# Swapping side chains on a nanobody against ribosome hibernation promoting factor

The surface this nanobody covers is made largely of loops, with neighbouring pieces of helix and strand, and it mixes greasy side chains with charged and polar ones. It belongs to ribosome hibernation promoting factor from Lentisphaerota. Every structure and binding outcome here is a computational prediction, and none comes from an assay.

Target sequence: MEIIVSGRHFTVTNELKSHVEDKLNAILSDKHLKISSVRVVLSVEKNRSQAEIVVNGKNLSFEADHDAYDMYEAIDKTVLKIEHQLSKRVDKLQDHHKKDSKPVLAEEATEEAAD

Starting nanobody: EVQLVESGGGLVQPGGSLRLSCAASGRTLSRYNMAWFRQAPGQEREFVAGIEGSSGSTLYADSVRGRFTNSRDNSKNTLYLQMNSLRAEDTAVYYCAASFADLSDLEADADYVSYWGQGTLVTVSS

A model of the two together, with the target as the first chain:
């Protein structure tokens, strides 16, 4: 998993880069998630900071952004939004696996047999 | 949240010196670019000096270059402005400021400042 951090209209410090990388590694470290790329764009417009994060992988894509006066807050809130989307994806996979373990074809076969 | 408190202002004669301090909360000096602005009566806030949080690189307004020195003590989380060879036109309220914006943007437009201190008055009068 490669995390690319770039800045628009400000210089990304090593501390800030490490902060965002640590937060993302903490939520994206599951080896069953096949993450191919993570792009982080940190920007400043007037007195507000924005963090935008795009996560791509096999059969998954997450995107979020947040703005605040504090860039660390913008990052933390954006990471939380990504984490919420990840949690929903995992819940769907568990529901899909639960669905797949039941004999769905009995229900579908009954409907198809009517035809 | 960032908190900034200036001190060290006062009355000084032309040619004199004064040192301003800005006490900052938390990790402000290492995380933000820091600057001093000033505002004379009837004028807009004007950039005086800035220092990058990560590198310590500085930028000075032309009107103060060679006379003012912006520095910091990270162990005390304090920003300093040493003002030498003071002139009557340096009379103003001096503000400490913090932002993620680059120093050149801060110099061009005070709207890039995210946090302001309350200010400290410097009067240069004979």
């Amino acid at each position: 998993m490669e995390i690319i951090v770039s800045g628009r209209h400000f210089t990304v410090t090593n501390e800030l880069k490490s902060h965002v990388e640590d937060k993302l590694n903490a939520i994206l470290s599951d080896k069953h998630l096949k993450i191919s790329s993570v792009r982080v764009v940190l920007s400043v417009e007037k007195n507000r900071s924005q963090a935008e994060i795009v996560v791509n992988g096999k059969n998954l894509s997450f995107e979020a952004d947040h703005d605040a006066y504090d860039m660390y807050e913008a990052i933390d809130k954006t990471v939380l939004k990504i984490e919420h989307q990840l949690s929903k994806r995992v819940d769907k996979l568990q529901d899909h696996h639960k669905k797949d373990s039941k004999p769905v074809l009995a229900e579908e076969a009954t409907e198809e047999a009517a035809d | 949240e960032v908190q900034l408190v200036e001190s060290g202002g006062g009355l000084v004669q032309p040619g004199g010196s004064l040192r301003l301090s800005c006490a900052a909360s938390g990790r402000t000096l290492s995380r933000y670019n820091m600057a001093w602005f000033r505002q004379a009566p009837g004028q807009e806030r004007e950039f005086v000096a800035g220092i990058e949080g990560s590198s310590g690189s500085t930028l000075y307004a032309d009107s103060v270059r060679g006379r003012f020195t912006n520095s910091r003590d990270n162990s005390k989380n304090t920003l300093y402005l040493q003002m030498n060879s003071l002139r009557a036109e340096d009379t103003a309220v001096y503000y400490c400021a913090a932002s993620f914006a680059d120093l050149s943007d801060l110099e061009a437009d005070a709207d890039y400042v995210s946090y302001w201190g309350q200010g400290t008055l410097v009067t240069v009068s004979s």

Residues are numbered sequentially along each chain, without an antibody numbering scheme. In the starting model, the binder's CDR3 loop reaches the target's Phe10 and Thr11, its Val44, Lys46 and Asn47, and the stretch from Tyr69 to Tyr72. CDR1 meets the target's Glu15, Asp70 and Tyr72, while CDR2 rests against its Thr13.

Each trial makes one swap in the current lead, the best design so far.

## Trial 1: Ser114Lys

With Ser114Lys, the predicted interface is far worse than that of the starting design, which stays the lead. This CDR3 serine hydrogen bonds to the backbone of the target's Asn47, whereas the lysine variant cannot be placed reliably on the target. A long side chain probably does not fit where a small hydroxyl does.

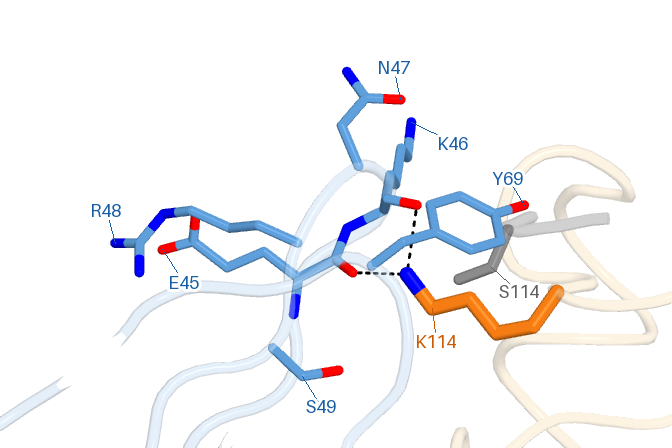
Ser114Lys near the target's Lys46, Asn47 and Tyr69, with the old side chain gray, the new one orange and target residues blue. Here and below, any dashes link polar atoms that lie close in one sampled model; some don't hold up in repeat predictions, and the text doesn't count them.

## Trial 2: Asp102His

Should Asp102His be made, recognition of the target is predicted to improve, so this becomes the current lead. Like aspartate, histidine at this CDR3 position packs against the target's Phe10 and hydrogen bonds to Thr11. It gives up the bond to Thr11's backbone, and the binder's Tyr112 loses touch with the target's Val44. These contacts do not explain the gain.

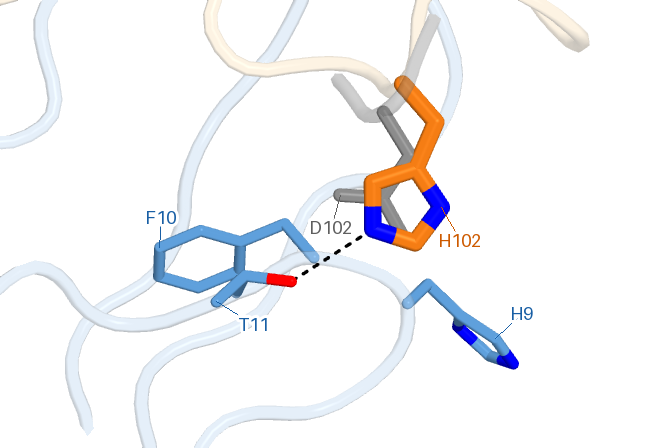
Asp102His beside the target's His9, Phe10 and Thr11.

## Trial 3: Tyr115Phe

Think of Tyr115Phe as an upgrade to predicted binding, and it is carried forward. The CDR3 tyrosine lies against the target's Tyr69, and phenylalanine keeps that contact while adding Asp70. Dropping the hydroxyl may let the ring settle closer.

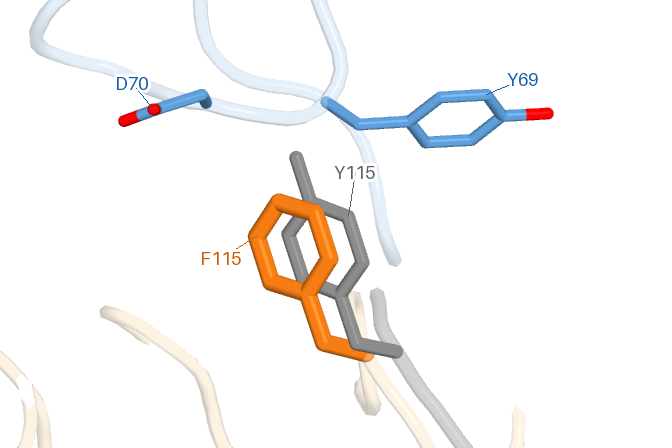
Tyr115Phe with the target's Tyr69 and Asp70.

## Trial 4: Phe100Tyr

Checked computationally, Phe100Tyr looks like a large downgrade and is set aside. In the current lead, this CDR3 ring nestles among the target's Phe10, Leu16, Met71 and Tyr72. Tyrosine keeps Met71 and Tyr72 and hydrogen bonds to Asp70, but leaves Phe10 and Leu16. The binder's Arg27 also shifts its salt bridge from the target's Glu15 to Asp70. The hydroxyl seems ill suited to such greasy surroundings.

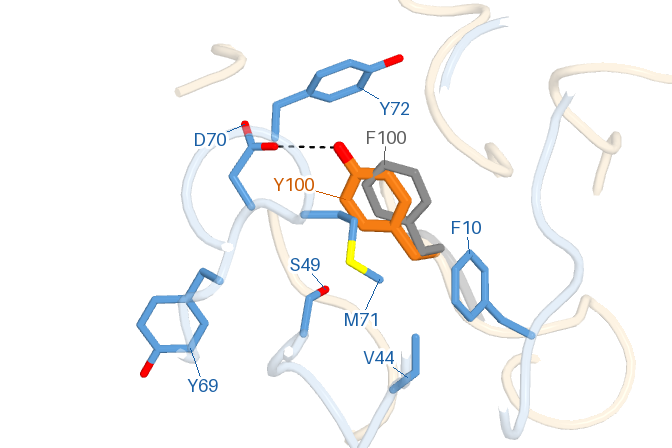
Phe100Tyr among the target's Phe10, Asp70, Met71 and Tyr72.

## Trial 5: Tyr32Leu

Introduced into this binder, Tyr32Leu has little effect on predicted binding, and the lead stands. The CDR1 tyrosine hydrogen bonds to the target's Asp70, while leucine makes no lasting contact. The binder's Arg27 trades Glu15 for Asp70 and Tyr72 on the target, and its Phe100 trades Phe10 and Leu16 for Asp70. The tyrosine's bond appears dispensable, perhaps because these neighbours compensate.

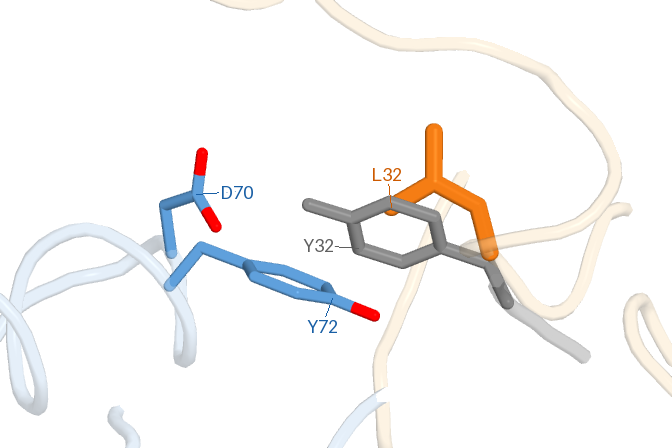
Tyr32Leu near the target's Asp70 and Tyr72.

## Trial 6: Phe100Glu

With Phe100Glu, the binder's modelled hold loosens sharply, so phenylalanine stays. The ring's contacts with the target's Phe10, Leu16, Met71 and Tyr72 give way to an uncertain binding position. A charge is probably costly to bury here, especially near the target's acidic Asp70.

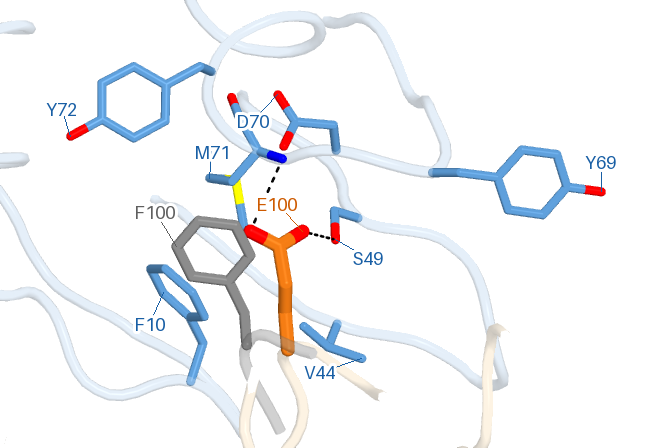
Phe100Glu among the target's Phe10, Asp70, Met71 and Tyr72.

## Trial 7: Phe115Ile

The predicted interface for Phe115Ile is worse than the current lead's, and the swap is dropped. Phenylalanine lies against the target's Tyr69 and Asp70, but isoleucine keeps neither. The binder's Arg27, Tyr32 and Phe100 gain contacts with Asp70, with Arg27 leaving Glu15. Greasiness alone seems insufficient without a ring's reach and flat face.

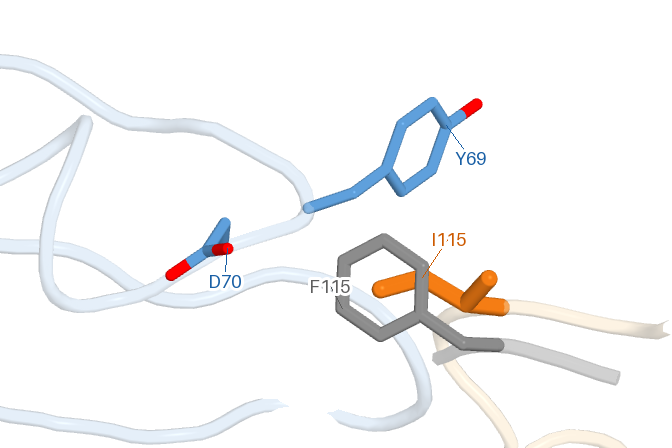
Phe115Ile with the target's Tyr69 and Asp70.

## Trial 8: Thr28Asp

Make Thr28Asp, and recognition is expected to improve, so it joins the lead. Neither side chain at this CDR1 position touches the target consistently. Elsewhere, the binder's Tyr32 and Phe100 gain packing against the target's Asp70, and Ser114 gains a hydrogen bond to the backbone of the target's Tyr69. The binder's Arg27 and Arg31 lose their salt bridges to Glu15. The benefit is presumably indirect, perhaps from a shift in how CDR1 sits.

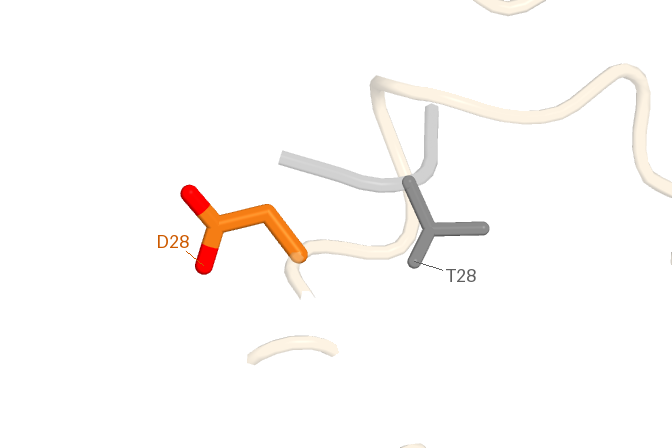
Thr28Asp, with no target residue close enough to be drawn.

## Trial 9: Ser114Trp

Count Ser114Trp as a major downgrade to predicted binding, leaving serine in place. Serine now hydrogen bonds to the target's backbone at Asn47 and Tyr69 and nestles against Tyr69. With tryptophan, no dependable complex emerges. Lysine and tryptophan share little but size, which suggests a cramped site.

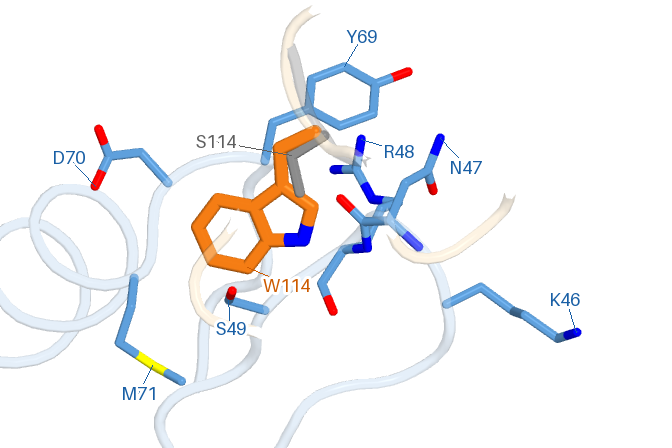
Ser114Trp laid onto the earlier design's pose, near the target's Asn47, Ser49 and Tyr69.

## Trial 10: Glu107Tyr

In the model, Glu107Tyr looks like a wash and is not kept. Neither residue at this CDR3 position makes lasting contact with the target, which probably explains why trading a charge for a ring matters so little.

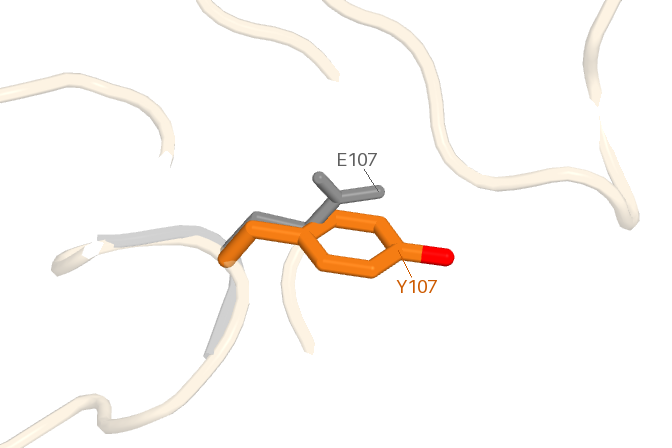
Glu107Tyr, with no target residue near enough to show.

## Trial 11: His102Asp

Introduced into the current lead, His102Asp improves predicted binding and is adopted. Histidine by now hydrogen bonds to the target's Thr11, including its backbone, but no longer packs against Phe10. Aspartate keeps that bonding and recovers Phe10.

This reverses trial 2, yet each direction comes out ahead. The binder has since acquired Phe115 and Asp28, so the preference may depend on context, or may reflect uncertainty in the predictions.

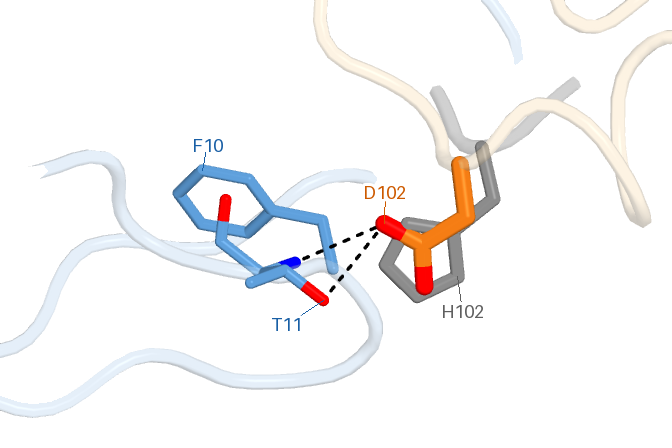
His102Asp beside the target's Phe10 and Thr11.

## Trial 12: Ala101Pro

With Ala101Pro, the predicted grip weakens greatly, and alanine stays. This CDR3 alanine only grazes the target's Val44. Proline packs against it, but the binder's adjacent Asp102 loses the target's Phe10 and the backbone of Thr11. Proline's rigid backbone may pull that neighbour out of position.

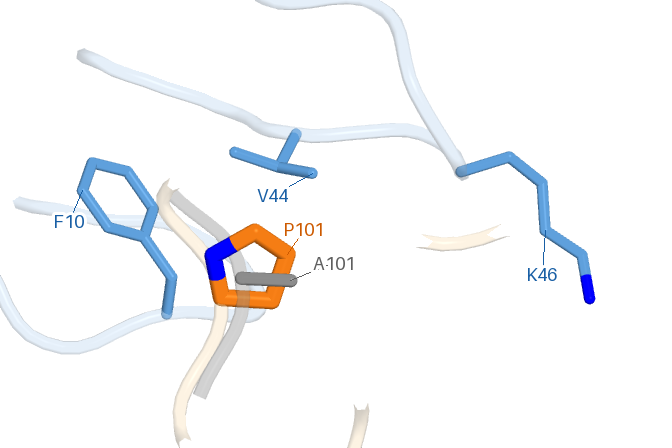
Ala101Pro near the target's Phe10, Val44 and Lys46.

## Trial 13: Phe100Tyr

On this lead, Phe100Tyr gives a far worse predicted interface and is not kept. Phenylalanine now rests against the target's Asp70, Met71 and Tyr72, while the tyrosine variant finds no trustworthy placement. As in trial 4, the site appears to reject a polar group on the ring.

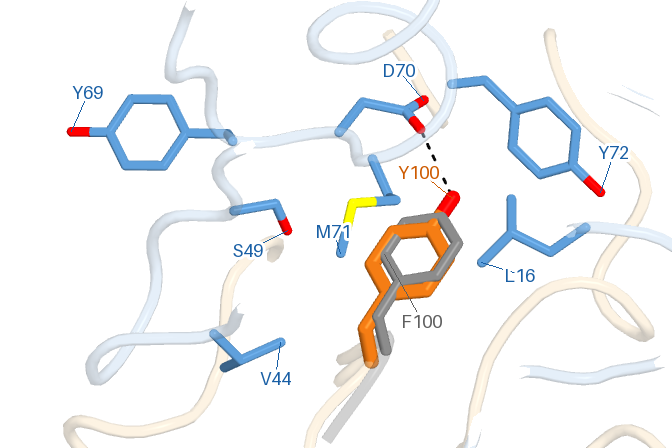
Phe100Tyr among the target's Leu16, Asp70, Met71 and Tyr72.

## Trial 14: Arg31Glu

Should Arg31Glu be made, recognition is predicted to deteriorate badly, so the lead is unchanged. Both side chains at this CDR1 position lie against the target's Tyr72. However, the binder's Arg27 loses its salt bridge to the target's Asp70 and picks up Tyr72. Reversing the charge may disfavor an approach to that acidic residue.

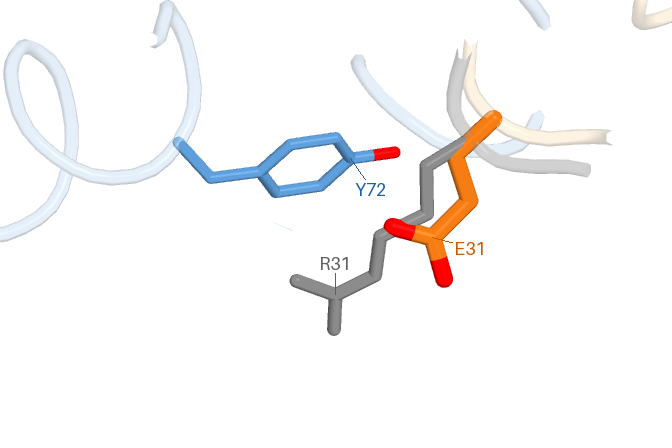
Arg31Glu against the target's Tyr72.

## Trial 15: Tyr112Asp

Think of Tyr112Asp as a steep downgrade to predicted binding, so it goes no further. The CDR3 tyrosine packs along the target's Lys46, and aspartate keeps that contact while adding a salt bridge. But the binder's Asp102 loses the target's Phe10 and Thr11 altogether. The ring may brace CDR3 in a way that a charge pair cannot.

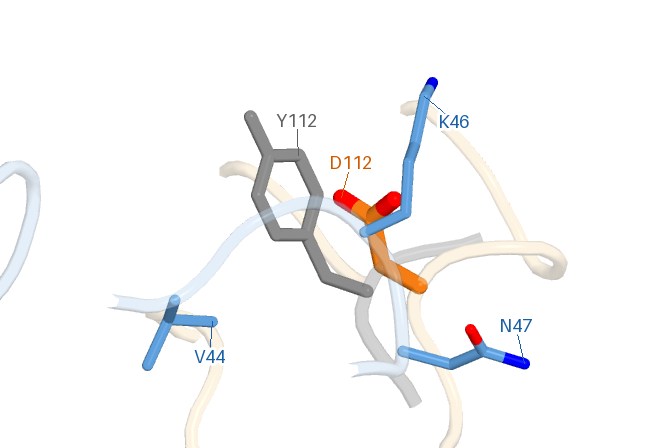
Tyr112Asp near the target's Val44, Lys46 and Asn47.

## Trial 16: Val113Gln

Checked by computation, Val113Gln looks like a large step down, and valine stays. Either residue at this CDR3 position just brushes the target's Asn47. The binder's Ser54 loses the target's Thr13, while Arg27 gains Tyr72 and Ser114 gains packing on Asn47. These shifts hardly explain so large a drop, though valine may help shape the loop.

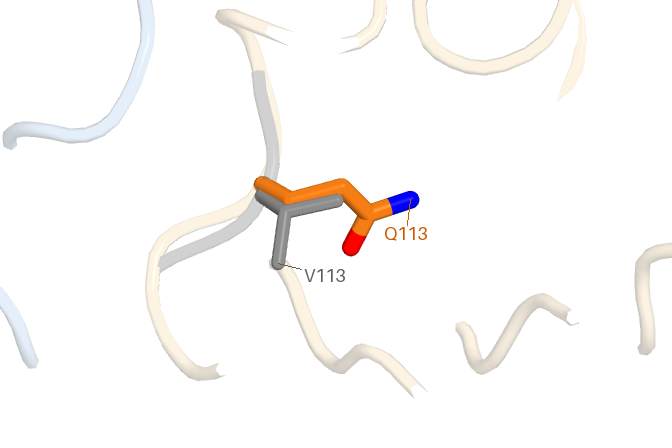
Val113Gln, with no target residue within drawing range.

## Trial 17: Arg31Phe

Placed in this binder, Arg31Phe impairs predicted binding and is passed over. Phenylalanine packs against the target's Tyr72 as arginine does, and the binder's Arg27 joins it there. Since glutamate also keeps that contact, arginine's advantage plausibly lies in its positive charge.

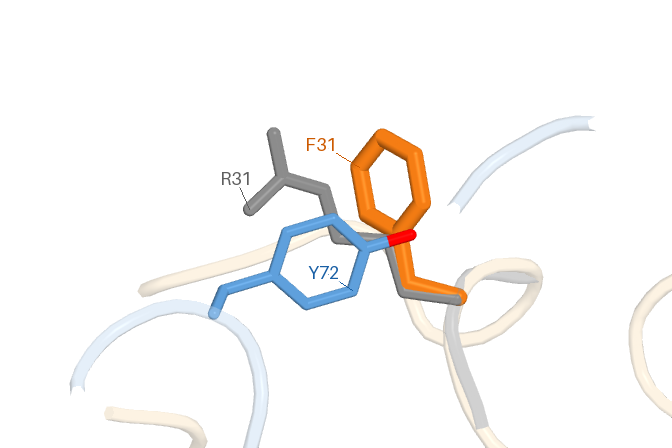
Arg31Phe against the target's Tyr72.

## Trial 18: Tyr112Glu

With Tyr112Glu, the computed hold slackens greatly, and tyrosine remains. Where the ring lies along the target's Lys46, glutamate only skims Val44, Lys46 and Asn47. Neither acid replaces tyrosine, suggesting that its broad surface matters more than pairing with the lysine's charge.

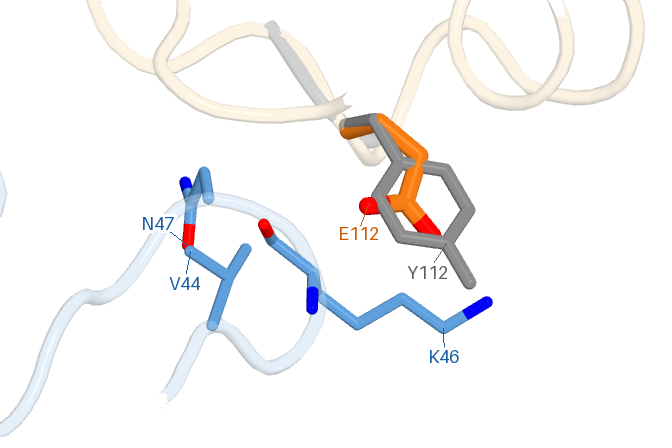
Tyr112Glu near the target's Val44, Lys46 and Asn47.

## The resulting design

The best design overall is the lead from trial 11. It carries Thr28Asp and Tyr115Phe, with position 102 back at aspartate. It is predicted to bind far better than the starting nanobody, and its interface is modelled with confidence.

Final sequence: EVQLVESGGGLVQPGGSLRLSCAASGRDLSRYNMAWFRQAPGQEREFVAGIEGSSGSTLYADSVRGRFTNSRDNSKNTLYLQMNSLRAEDTAVYYCAASFADLSDLEADADYVSFWGQGTLVTVSS

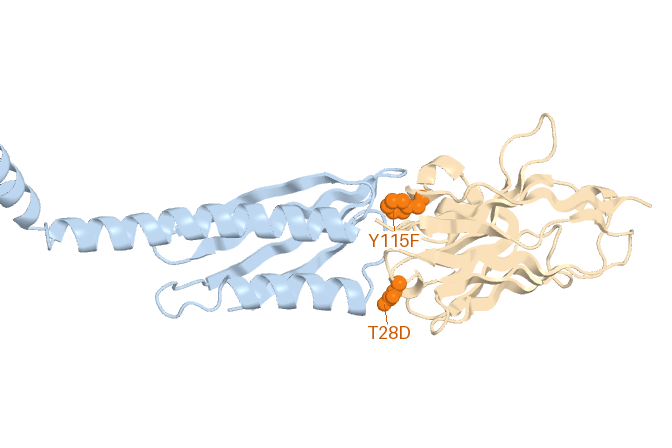
The whole final complex, with the target pale blue, the binder pale orange and the side chains that differ from the start as orange spheres.

## What this target wants from a binder

The predictions favor aromatic rings in CDR3: Phe100 against the target's Asp70, Met71 and Tyr72, Phe115 against Tyr69 and Asp70, and Tyr112 along Lys46. They also favor small polar residues that reach the target's backbone, with Ser114 bonding to Asn47 and Tyr69, and Asp102 to Thr11. Histidine can also serve at 102, depending on context. The binder's Asp109 and Asp111 contact the target's Lys46 and Asn47, but remain untested.

In CDR1, the models prefer arginine at 31, beside the target's Tyr72, and aspartate at 28, despite its lack of direct contact. Leucine at 32 and tyrosine at 107 make little difference.

The predictions argue against polar or charged groups at binder position 100, bulk at 114, acids at 112 and loss of the ring at 115. They also disfavor removing the positive charge at 31, proline at 101 and glutamine at 113. A new hydrogen bond or salt bridge is no guarantee of better predicted binding, particularly when it comes at the expense of packing.